# Designing a minibinder for a solute-binding protein

The target is a solute-binding protein family 3/N-terminal domain-containing protein.

Target sequence: MRSLFKRCMSALACLLLALPAAAQPLPYHVDPDAREILPNLQPVPAIRFLTTADFPPFNFRDPGGELIGFNIDLARRICIEVNVACTIQAWPWDQAANALADNQGDALIAGLSMTPENGELYDFSSVYLALPGRFLTRAQAVEGFRAETLDGQKVSVRAGSAHEQFLIRYLPNIERMEFDDELEALEAVKSGSVAAFFGDAMRASFWLNDNLACCGFAGEPYFRPDLFGDGLSIAMPAGNDAVRHAIDWALVRLKQNGALDELYLRWFPVGFY

Starting binder sequence: MSEEEKIEEIKSNEEKIPKFLSKSNNEIIVKIKKVESLGKNPEGDEVFEFVLETEDGDEKIVIIPFSILKKLLEE

Predicted structure:
């Protein structure tokens, strides 16, 4: 009876030892050693967050019509952290940036890209979630994967994407298989038509959640701000330094206290870092 | 005050809460929905969430520390 319990405990311990290598902290979107100067909150009596309802899993409506998502929860956490009154209101995407410029809100949390054009019109918070590129292969090719082994092999990618430009620049010796539909590019891995897919890891993680039997992320994530953008940040009207400093201060604290990691784990059942 | 007593105070001030959270006197709030606690902030103040519904059917989520809400209601 004691030997059976030892064998069961040993098997359970071996199973538990296989789990820790999968967990990684959120990379580089907030430097945990960086400090914003503690803001003077007297000029920030409230923060009116604008958002949209068309960007799952960040800001969207559930079947009951409730506004939910990673960005909605993050706005809640920012408001709790800075100890101010907040509102959150969804706008149509084509109106949301103009609503911000027209003083209908103080911040837009909806995935507005930090492009050169937008950088002239808006200030942006620190990045709170990076969106890397990753390779995805059939399960048997995941272990020991190296991008160099793809020379001469077929790799699927969405046509016209920054991920295609990455492959052209850094992996010129592969055979790029270009698809207009990213879902078809992913299905080509599953069918065996290509050796790998390369694309946005966040979007691919949702396909992978339904395809864990066949397929997995292979190798490391690629962070290329010059190609893939910097990631997700909160937009504000240019020159509103008080609100920006308050939001940036909250983002540092939410990284340091683990709340940002908790939101990542809540909203992404398959990790993409 | 208990969390339940704070929720009841929010509900009993339904007519006052929307008025001072609006930046415009033209916004008419017809209903407060889904009052709940989000727990305490770092200062130890209980933070509440509720939804304001306007006459036009638009909705706003409100997140507010109770001490701030109490101060605003006293104005």
């Amino acid at each position: 009876m004691r030997s059976l319990f030892k064998r069961c405990m040993s098997a359970l311990a071996c199973l538990l030892l296989a789990l820790p290598a999968a967990a990684q902290p959120l990379p580089y979107h907030v430097d945990p050693d960086a400090r914003e100067i503690l803001p003077n909150l007297q000029p920030v009596p409230a923060i009116r967050f604008l958002t949209t309802a068309d960007f799952p899993p960040f800001n969207f409506r559930d079947p009951g019509g409730e506004l939910i998502g990673f960005n909605i929860d993050l706005a809640r956490r920012i408001c709790i952290e800075v100890n101010v009154a907040c509102t959150i209101q969804a706008w149509p995407w084509d109106q949301a940036a103009n609503a911000l410029a027209d003083n209908q809100g103080d911040a837009l949390i909806a995935g507005l890209s930090m492009t050169p054009e937008n950088g002239e019109l808006y200030d942006f918070s620190s990045v709170y979630l990076a969106l890397p590129g990753r390779f995805l292969t059939r399960a048997q090719a995941v272990e020991g994967f190296r991008a160099e082994t793809l020379d001469g092999q077929k790799v699927s990618v969405r046509a016209g994407s920054a991920h295609e430009q990455f492959l052209i620049r850094y992996l010129p010796n592969i055979e790029r298989m270009e698809f207009d539909d990213e879902l078809e590019a992913l299905e080509a891995v599953k069918s065996g038509s290509v050796a790998a897919f390369f694309g946005d890891a966040m979007r691919a993680s949702f396909w992978l959640n339904d395809n864990l039997a066949c397929c997995g992320f292979a190798g490391e994530p690629y962070f290329r701000p010059d190609l893939f953008g910097d990631g997700l940040s909160i937009a504000m009207p240019a020159g509103n330094d008080a609100v920006r400093h308050a939001i940036d201060w909250a983002l540092v604290r939410l990284k340091q206290n683990g709340a940002l990691d908790e939101l990542y784990l809540r909203w992404f059942p398959v990790g993409f870092y | 005050m208990s969390e339940e007593e704070k929720i009841e105070e929010i509900k009993s001030n339904e007519e006052k809460i929307p008025k001072f959270l609006s930046k415009s006197n033209n916004e008419i709030i017809v209903k407060i929905k889904k009052v709940e606690s989000l727990g305490k902030n770092p200062e130890g103040d209980e933070v509440f969430e509720f939804v304001l519904e306007t006459e036009d059917g638009d909705e706003k989520i409100v997140i507010i520390p109770f001490s701030i809400l109490k101060k605003l209601l006293e104005e």

All structures and binding outcomes here are computer predictions, not measurements.

## The first helix and its neighbouring loop

True or false: L21W and E27Q together weaken the binder? False, it is predicted to bind more strongly, and this candidate becomes the running best. Neither binder position, 21 in the first helix or 27 in a loop, previously keeps hold of the target. Now Trp21 grazes the target's Thr87, and Gln27 brushes its Gln89. A larger surface or the removal of a negative charge may help, but such faint contacts explain little.

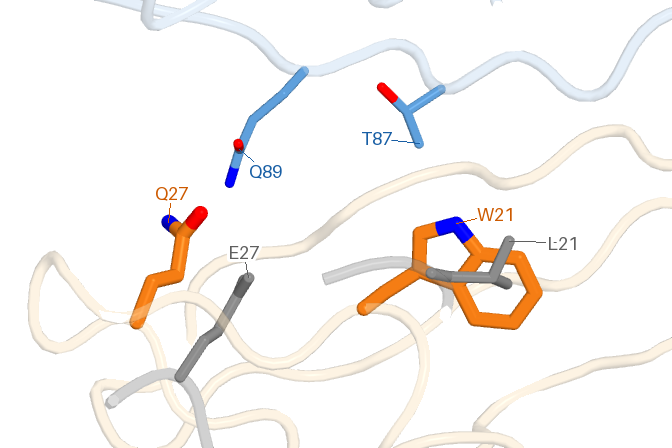
L21W and E27Q with target Thr87 and Gln89, showing old side chains in gray, new ones in orange and target residues in blue. Only one of the repeated predictions is pictured each time, with dashes for its possible hydrogen bonds; some don't hold up in repeat predictions, and the text doesn't count them.

## The fourth strand and its surroundings

How do E59D and K60I affect the thermodynamic favourability of binding? It is predicted to stay about level, so neither change is kept. Both sit in the binder's fourth strand, which pairs with a target strand. Position 59 remains marginal, while Ile60 rests against target Thr87 and Gln89 just as the lysine does. Elsewhere, binder Leu72 meets target Val44, and binder Pro42 leaves target Ile80.

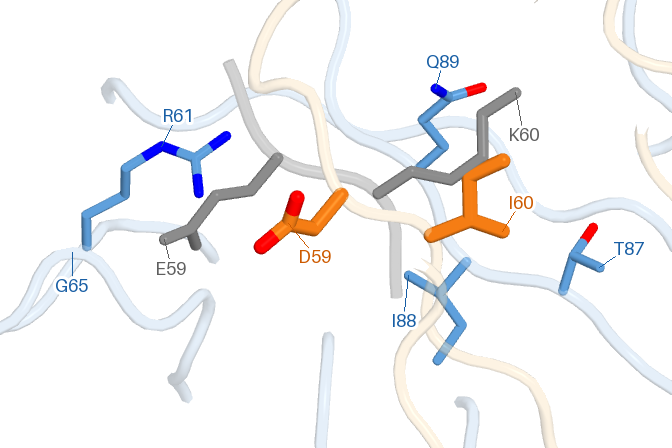
E59D and K60I with target Arg61, Gly65, Thr87, Ile88 and Gln89.

Does binding rise after I61L and P65Y? No, predicted binding falls, and the running best stands. In the fourth strand, Leu61 keeps the backbone hydrogen bond to target Ile88 but loses target Leu67. Binder Tyr65 gives up the proline's contact with target Val84 and hydrogen bonds to the backbone of target Ile80. The binder shifts, its Asn41 and Pro42 leaving Ile80 as its Asn25 finds new hydrogen bonds. The bulky tyrosine may be forcing a poorer fit.

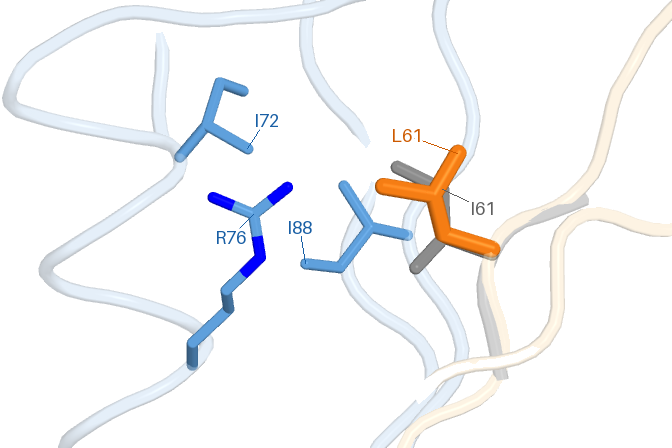
I61L with target Ile72, Arg76 and Ile88, the old binder overlaid on the new pose.

True or false: N41V with I61D makes a weaker binder? True, modelled binding is far weaker, and both are discarded. Binder Asp61 retains the backbone bond to target Ile88 but loses target Leu67. A carboxylate is costly to strip of water, so it probably suits these hydrophobic neighbours badly. In the second strand, Val41 cannot reproduce the asparagine's side-chain hydrogen bonding, and the bond to target Asn83 disappears. The binder's adjoining Pro42 and Glu43 lose their contacts too.

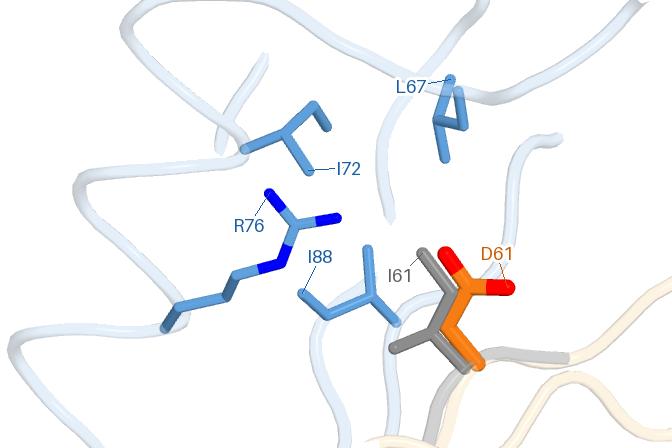
I61D with target Leu67, Ile72, Arg76 and Ile88.

What do P18K and K60I do to the favourability of binding? It goes up in the prediction, and both changes join the running best. Binder position 18, in the first helix, has no lasting target contact before or after, and Ile60 takes over the lysine's place against target Thr87 and Gln89. The contacts therefore leave the gain unexplained. Removing a proline may steady the helix, and isoleucine suits strands, although K60I brings no gain when paired with E59D.

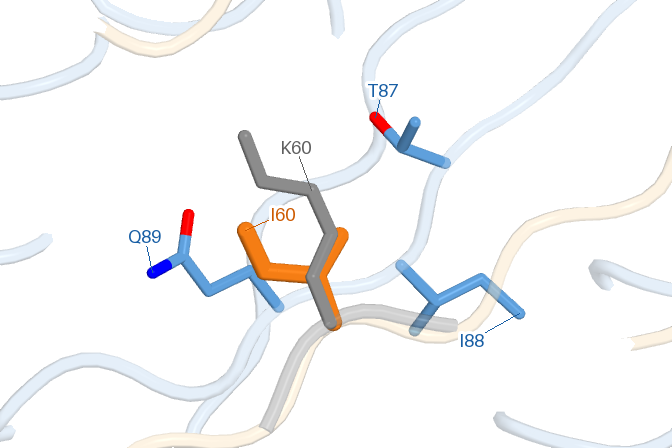
K60I with target Thr87, Ile88 and Gln89.

Do I61D and I64L raise binding? No, computed binding falls steeply, and the candidate is set aside. Binder Asp61 keeps only its backbone bond, losing the isoleucine's packing against target Leu67 and Ile88. Further along the strand, Leu64 merely skims target Ala85, and the binder moves. Both candidates with Asp61 fare very poorly, which suggests that strand pairing needs support from a hydrophobic side chain here.

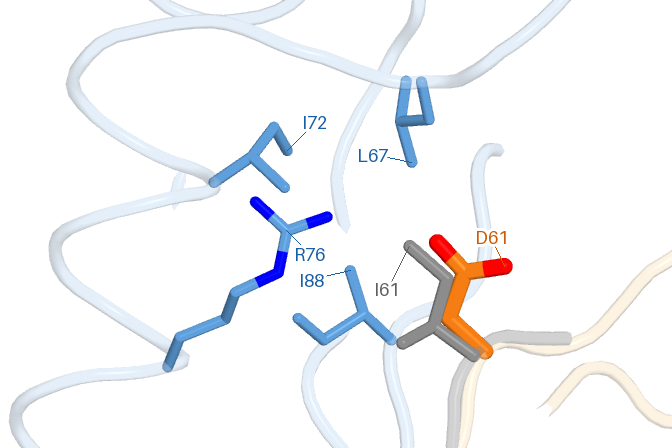
I61D shown beside target Leu67, Ile72, Arg76 and Ile88.

Is it true that V47I and I64P weaken binding? Yes, by a large predicted margin, so neither is kept. In the binder's third strand, Ile47 sits more loosely on target Ile80 than valine does, while binder Pro64 loses target Ala85. The binder shifts, and its Asn41 lets go of target Ile80 and Asn83. Proline has a constrained backbone and no amide hydrogen, so it plausibly distorts the pairing strand, though V47I may share the blame.

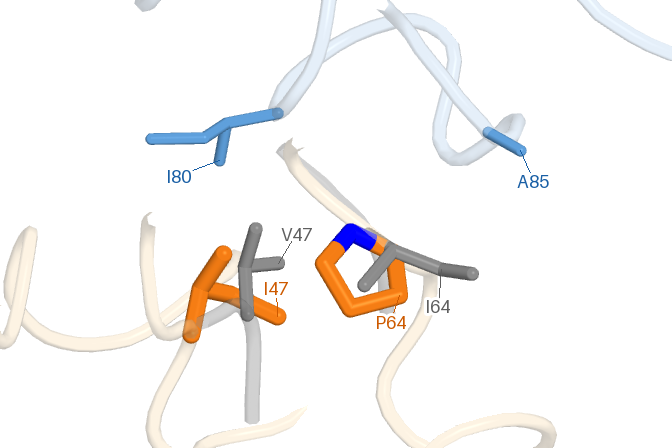
I64P and V47I with target Ile80 and Ala85.

## Around the target's Ile80 and Asn83

How does the favourability of binding respond to N25T and E43Q? The prediction hardly moves, and the running best is unchanged. In the binder's first helix, Thr25 loses a faint contact with target Gln89. Binder Gln43, in a loop, lies against target Asn83 as the glutamate does. Those side chains have similar reach, suggesting that this contact does not need a negative charge.

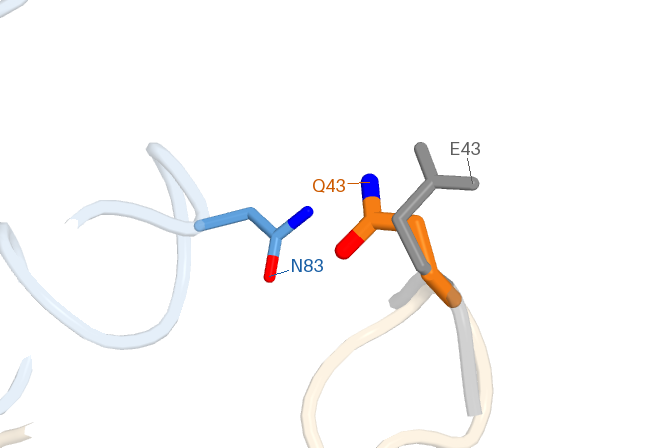
E43Q with target Asn83.

Is there a rise in binding after F20L and K40P? No, it is predicted to stay flat, and neither is carried forward. Binder position 20, in the first helix, makes no persistent target contact with either side chain. Position 40, in the second strand, only brushes target Ile80 as lysine or proline. Their peripheral roles may explain the tolerance.

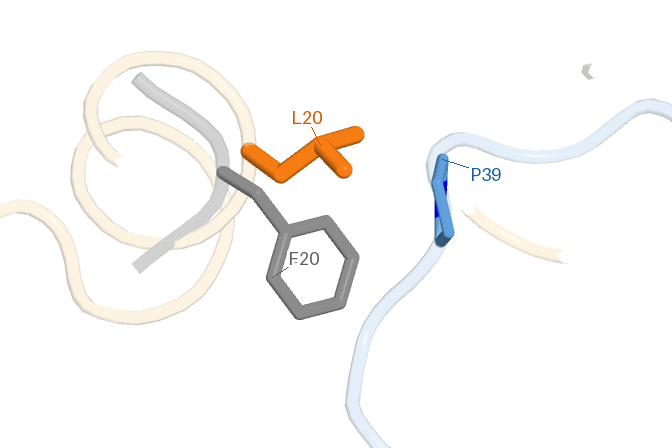
F20L with target Pro39.

True or false: D45N and P65R weaken the binder? True, predicted binding is much weaker, and both are dropped. In the third strand, Asn45 loses a light touch on target Asn83. Binder Arg65 forms hydrogen bonds with that asparagine but abandons the proline's packing against target Val84, which binder Ile68 also loses. The added polar bonds, which compete with water, may be poor compensation for the lost hydrophobic contact.

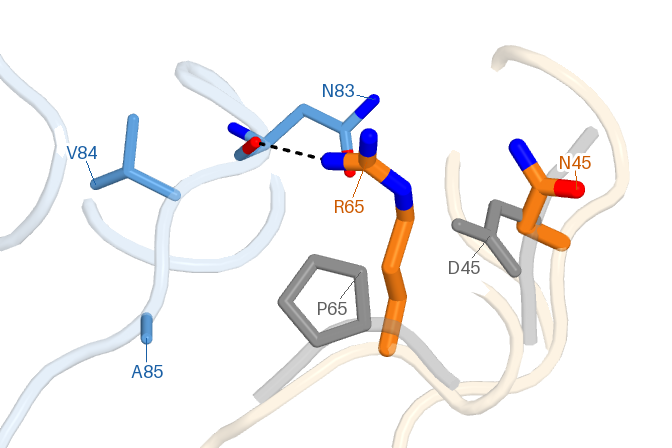
P65R and D45N with target Asn83, Val84 and Ala85.

How is the favourability of binding affected by E43N and I64L? It is predicted to go down, so the running best stays. The binder's shorter Asn43 scarcely reaches target Asn83, while its Leu64 still lies against target Ala85. Lost reach in the loop could matter, as could leucine's weaker preference for strands compared with isoleucine. This pairing cannot separate the two.

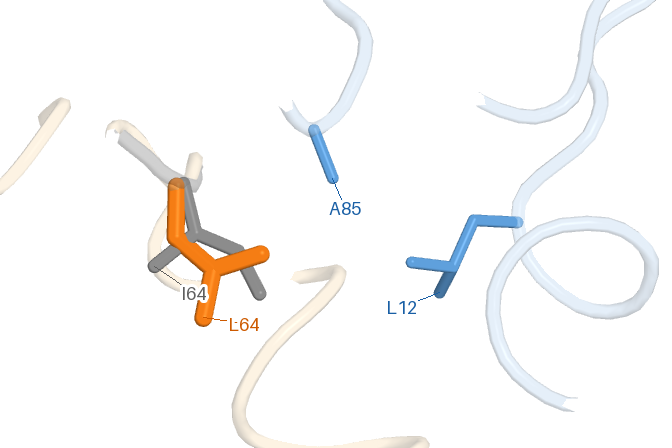
I64L with target Leu12 and Ala85, the old binder overlaid on the new pose.

## The paired strands and their flanks

Does binding increase with D56K and I63V? No, modelled binding holds about steady, and neither change is adopted. Binder position 56 lies in a loop with no stable target contact either way. In the fourth strand, Val63 keeps the backbone bond to target Cys86 and the packing against target Cys79, but loses the isoleucine's contacts with target Arg76 and Ile88. A smaller branched hydrophobic residue seems sufficient here.

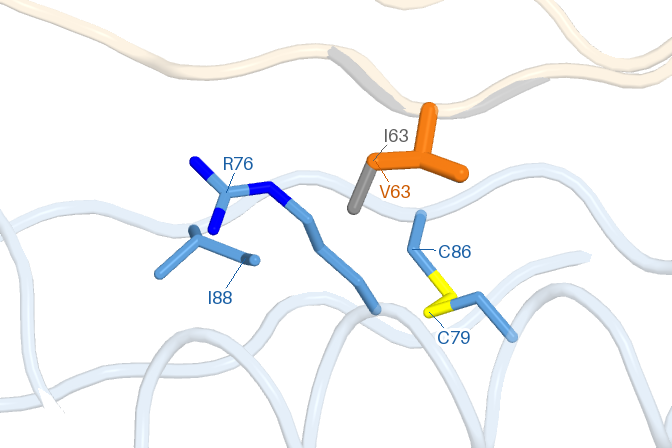
I63V with target Arg76, Cys79, Cys86 and Ile88.

True or false: W21Y with K40L makes a weaker binder? False, its predicted binding barely shifts, and the running best remains. Binder Tyr21 grazes target Thr87 much as tryptophan does, and binder Leu40 is as loosely engaged with target Ile80 as lysine is. Extra hydrophobicity probably offers little unless the side chain settles against the target.

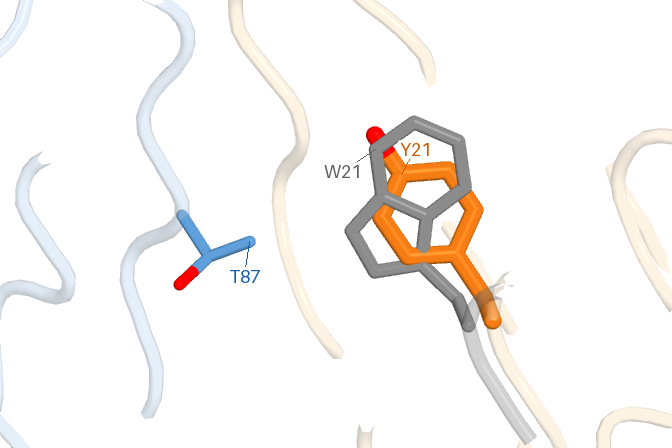
W21Y with target Thr87.

What happens to the favourability of binding with W21F and I61L? It is essentially unaffected in the model, so neither is kept. Binder Phe21 loses the faint contact with target Thr87. Binder Leu61 leaves target Leu67 but preserves both packing and backbone bonding with target Ile88, while binder Leu38 gains target Arg76. Leucine thus appears tolerable at 61, pointing to P65Y as the likelier problem in their earlier pairing.

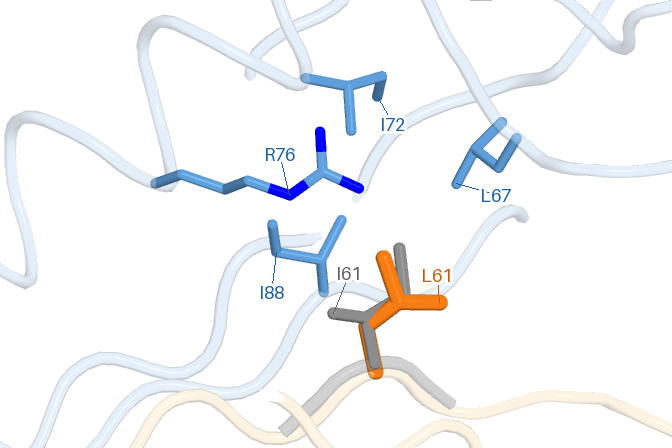
I61L with target Ile72, Arg76 and Ile88.

Does binding rise after I64Y and P65Q? No, it is predicted to fall sharply, and both are discarded. Binder Tyr64 still rests on target Ala85. Binder Gln65 keeps contact with target Asn83 and Val84, adding a hydrogen bond to the latter's backbone. However, binder Ile68 loses Val84, and binder Ile63 loses target Ile88. The local contacts do not explain so large a drop; the original isoleucine and proline may help position the helix that follows.

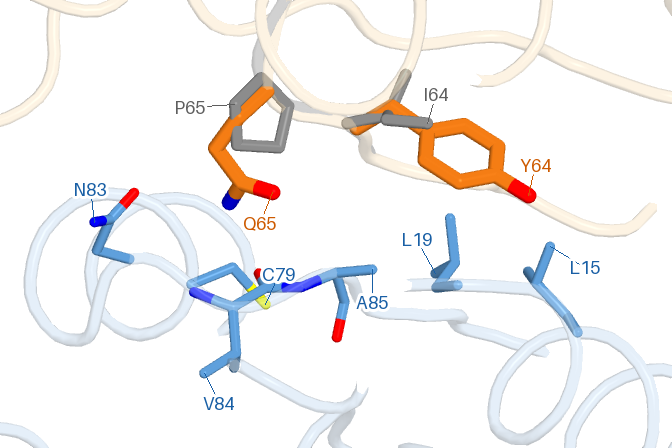
P65Q and I64Y with target Leu15, Leu19, Cys79, Asn83, Val84 and Ala85, the old binder overlaid on the new pose.

## Around the target's Arg76 and Glu66

Is it true that E49R and I68V weaken the binder? Yes, computed binding is weaker, and the running best holds. In the binder's third strand, Glu49 forms a salt bridge with target Arg76; the oppositely charged Arg49 pairs with target Glu66 instead. In the second helix, the smaller Val68 loses target Val84, and binder Leu38 and Asn41 also come away from target Ile80. Either the charge reversal or the thinner packing could account for the decline.

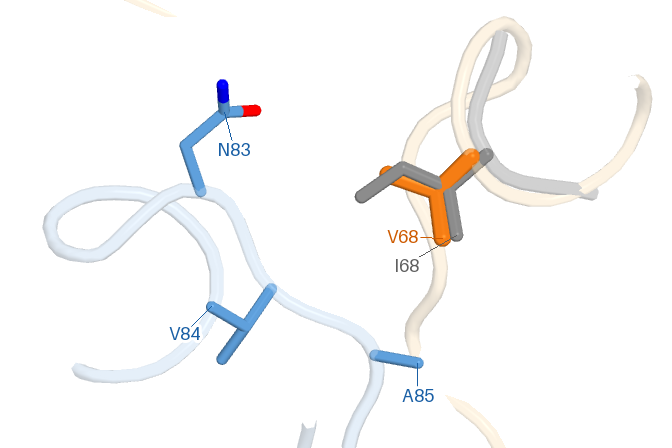
I68V with target Asn83, Val84 and Ala85.

How do E49D and E59Y affect the thermodynamic favourability of binding? It drops greatly in the prediction, and neither is kept. Binder Asp49 maintains the salt bridge to target Arg76. Binder Tyr59, replacing a marginal glutamate, lies against target Gly65 and Glu66 and hydrogen bonds to the backbone of target Gly64. The binder shifts, separating its Ile60, Ile61 and Pro65 from target Thr87, Leu67 and Asn83, respectively. The shorter acid or the new ring may draw it out of position.

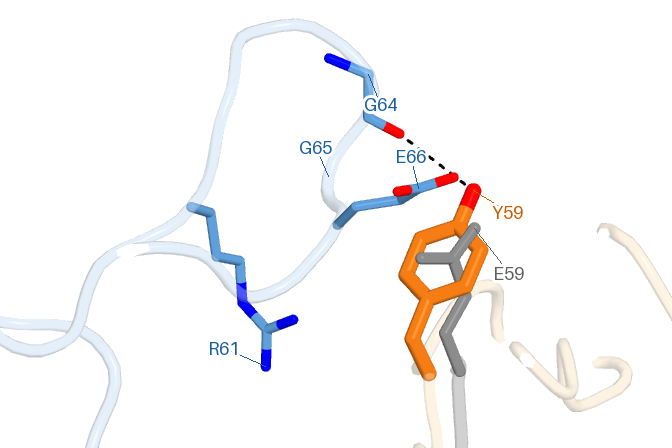
E59Y with target Arg61, Gly64, Gly65 and Glu66, the old binder overlaid on the new pose.

## The whole interface

The best design overall carries P18K, L21W, E27Q and K60I, and is predicted to bind far better than the starting binder, with a confidently modelled interface.

Final binder sequence: MSEEEKIEEIKSNEEKIKKFWSKSNNQIIVKIKKVESLGKNPEGDEVFEFVLETEDGDEIIVIIPFSILKKLLEE

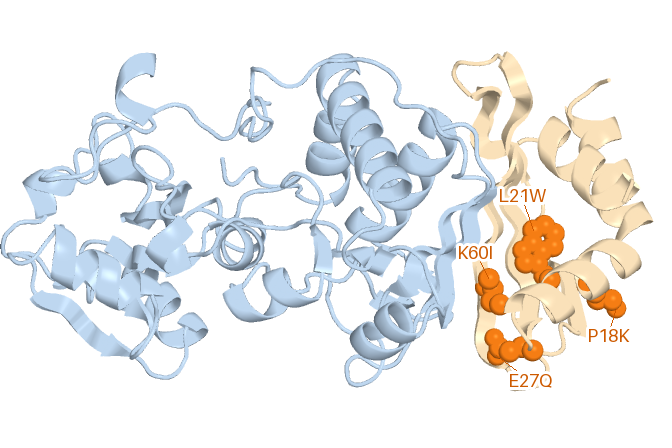
The final complex, with the target pale blue, the binder pale orange and side chains that differ from the start as orange spheres.

The predictions favour a binder whose fourth strand pairs with the target, through backbone bonds from positions 61 and 63 to target Ile88 and Cys86. Both positions suit branched hydrophobic side chains: isoleucine, with leucine apparently tolerated at 61 and valine at 63. Binder Ile64, Pro65 and Ile68 cover the target's stretch from Asn83 to Ala85, and every candidate altering one of them fares worse, although always with another change present.

Beside that strand, the favoured design sets Leu38, Asn41, Pro42 and Val47 against target Ile80. Its Asn41 hydrogen bonds to target Asn83, which either glutamate or glutamine at binder position 43 can reach. Salt bridges join binder Glu49 to target Arg76 and binder Lys34 to target Glu66. The gains come in pairs outside this core: Trp21 with Gln27, and Lys18 with Ile60. Other aromatic residues seem acceptable at 21.

The predictions argue against aspartate at 61, proline at 64 and larger replacements for Pro65, and suggest caution in altering Glu49 or placing a bulky ring at 59. A new hydrogen bond is no assurance of better predicted binding when existing packing is lost along with it.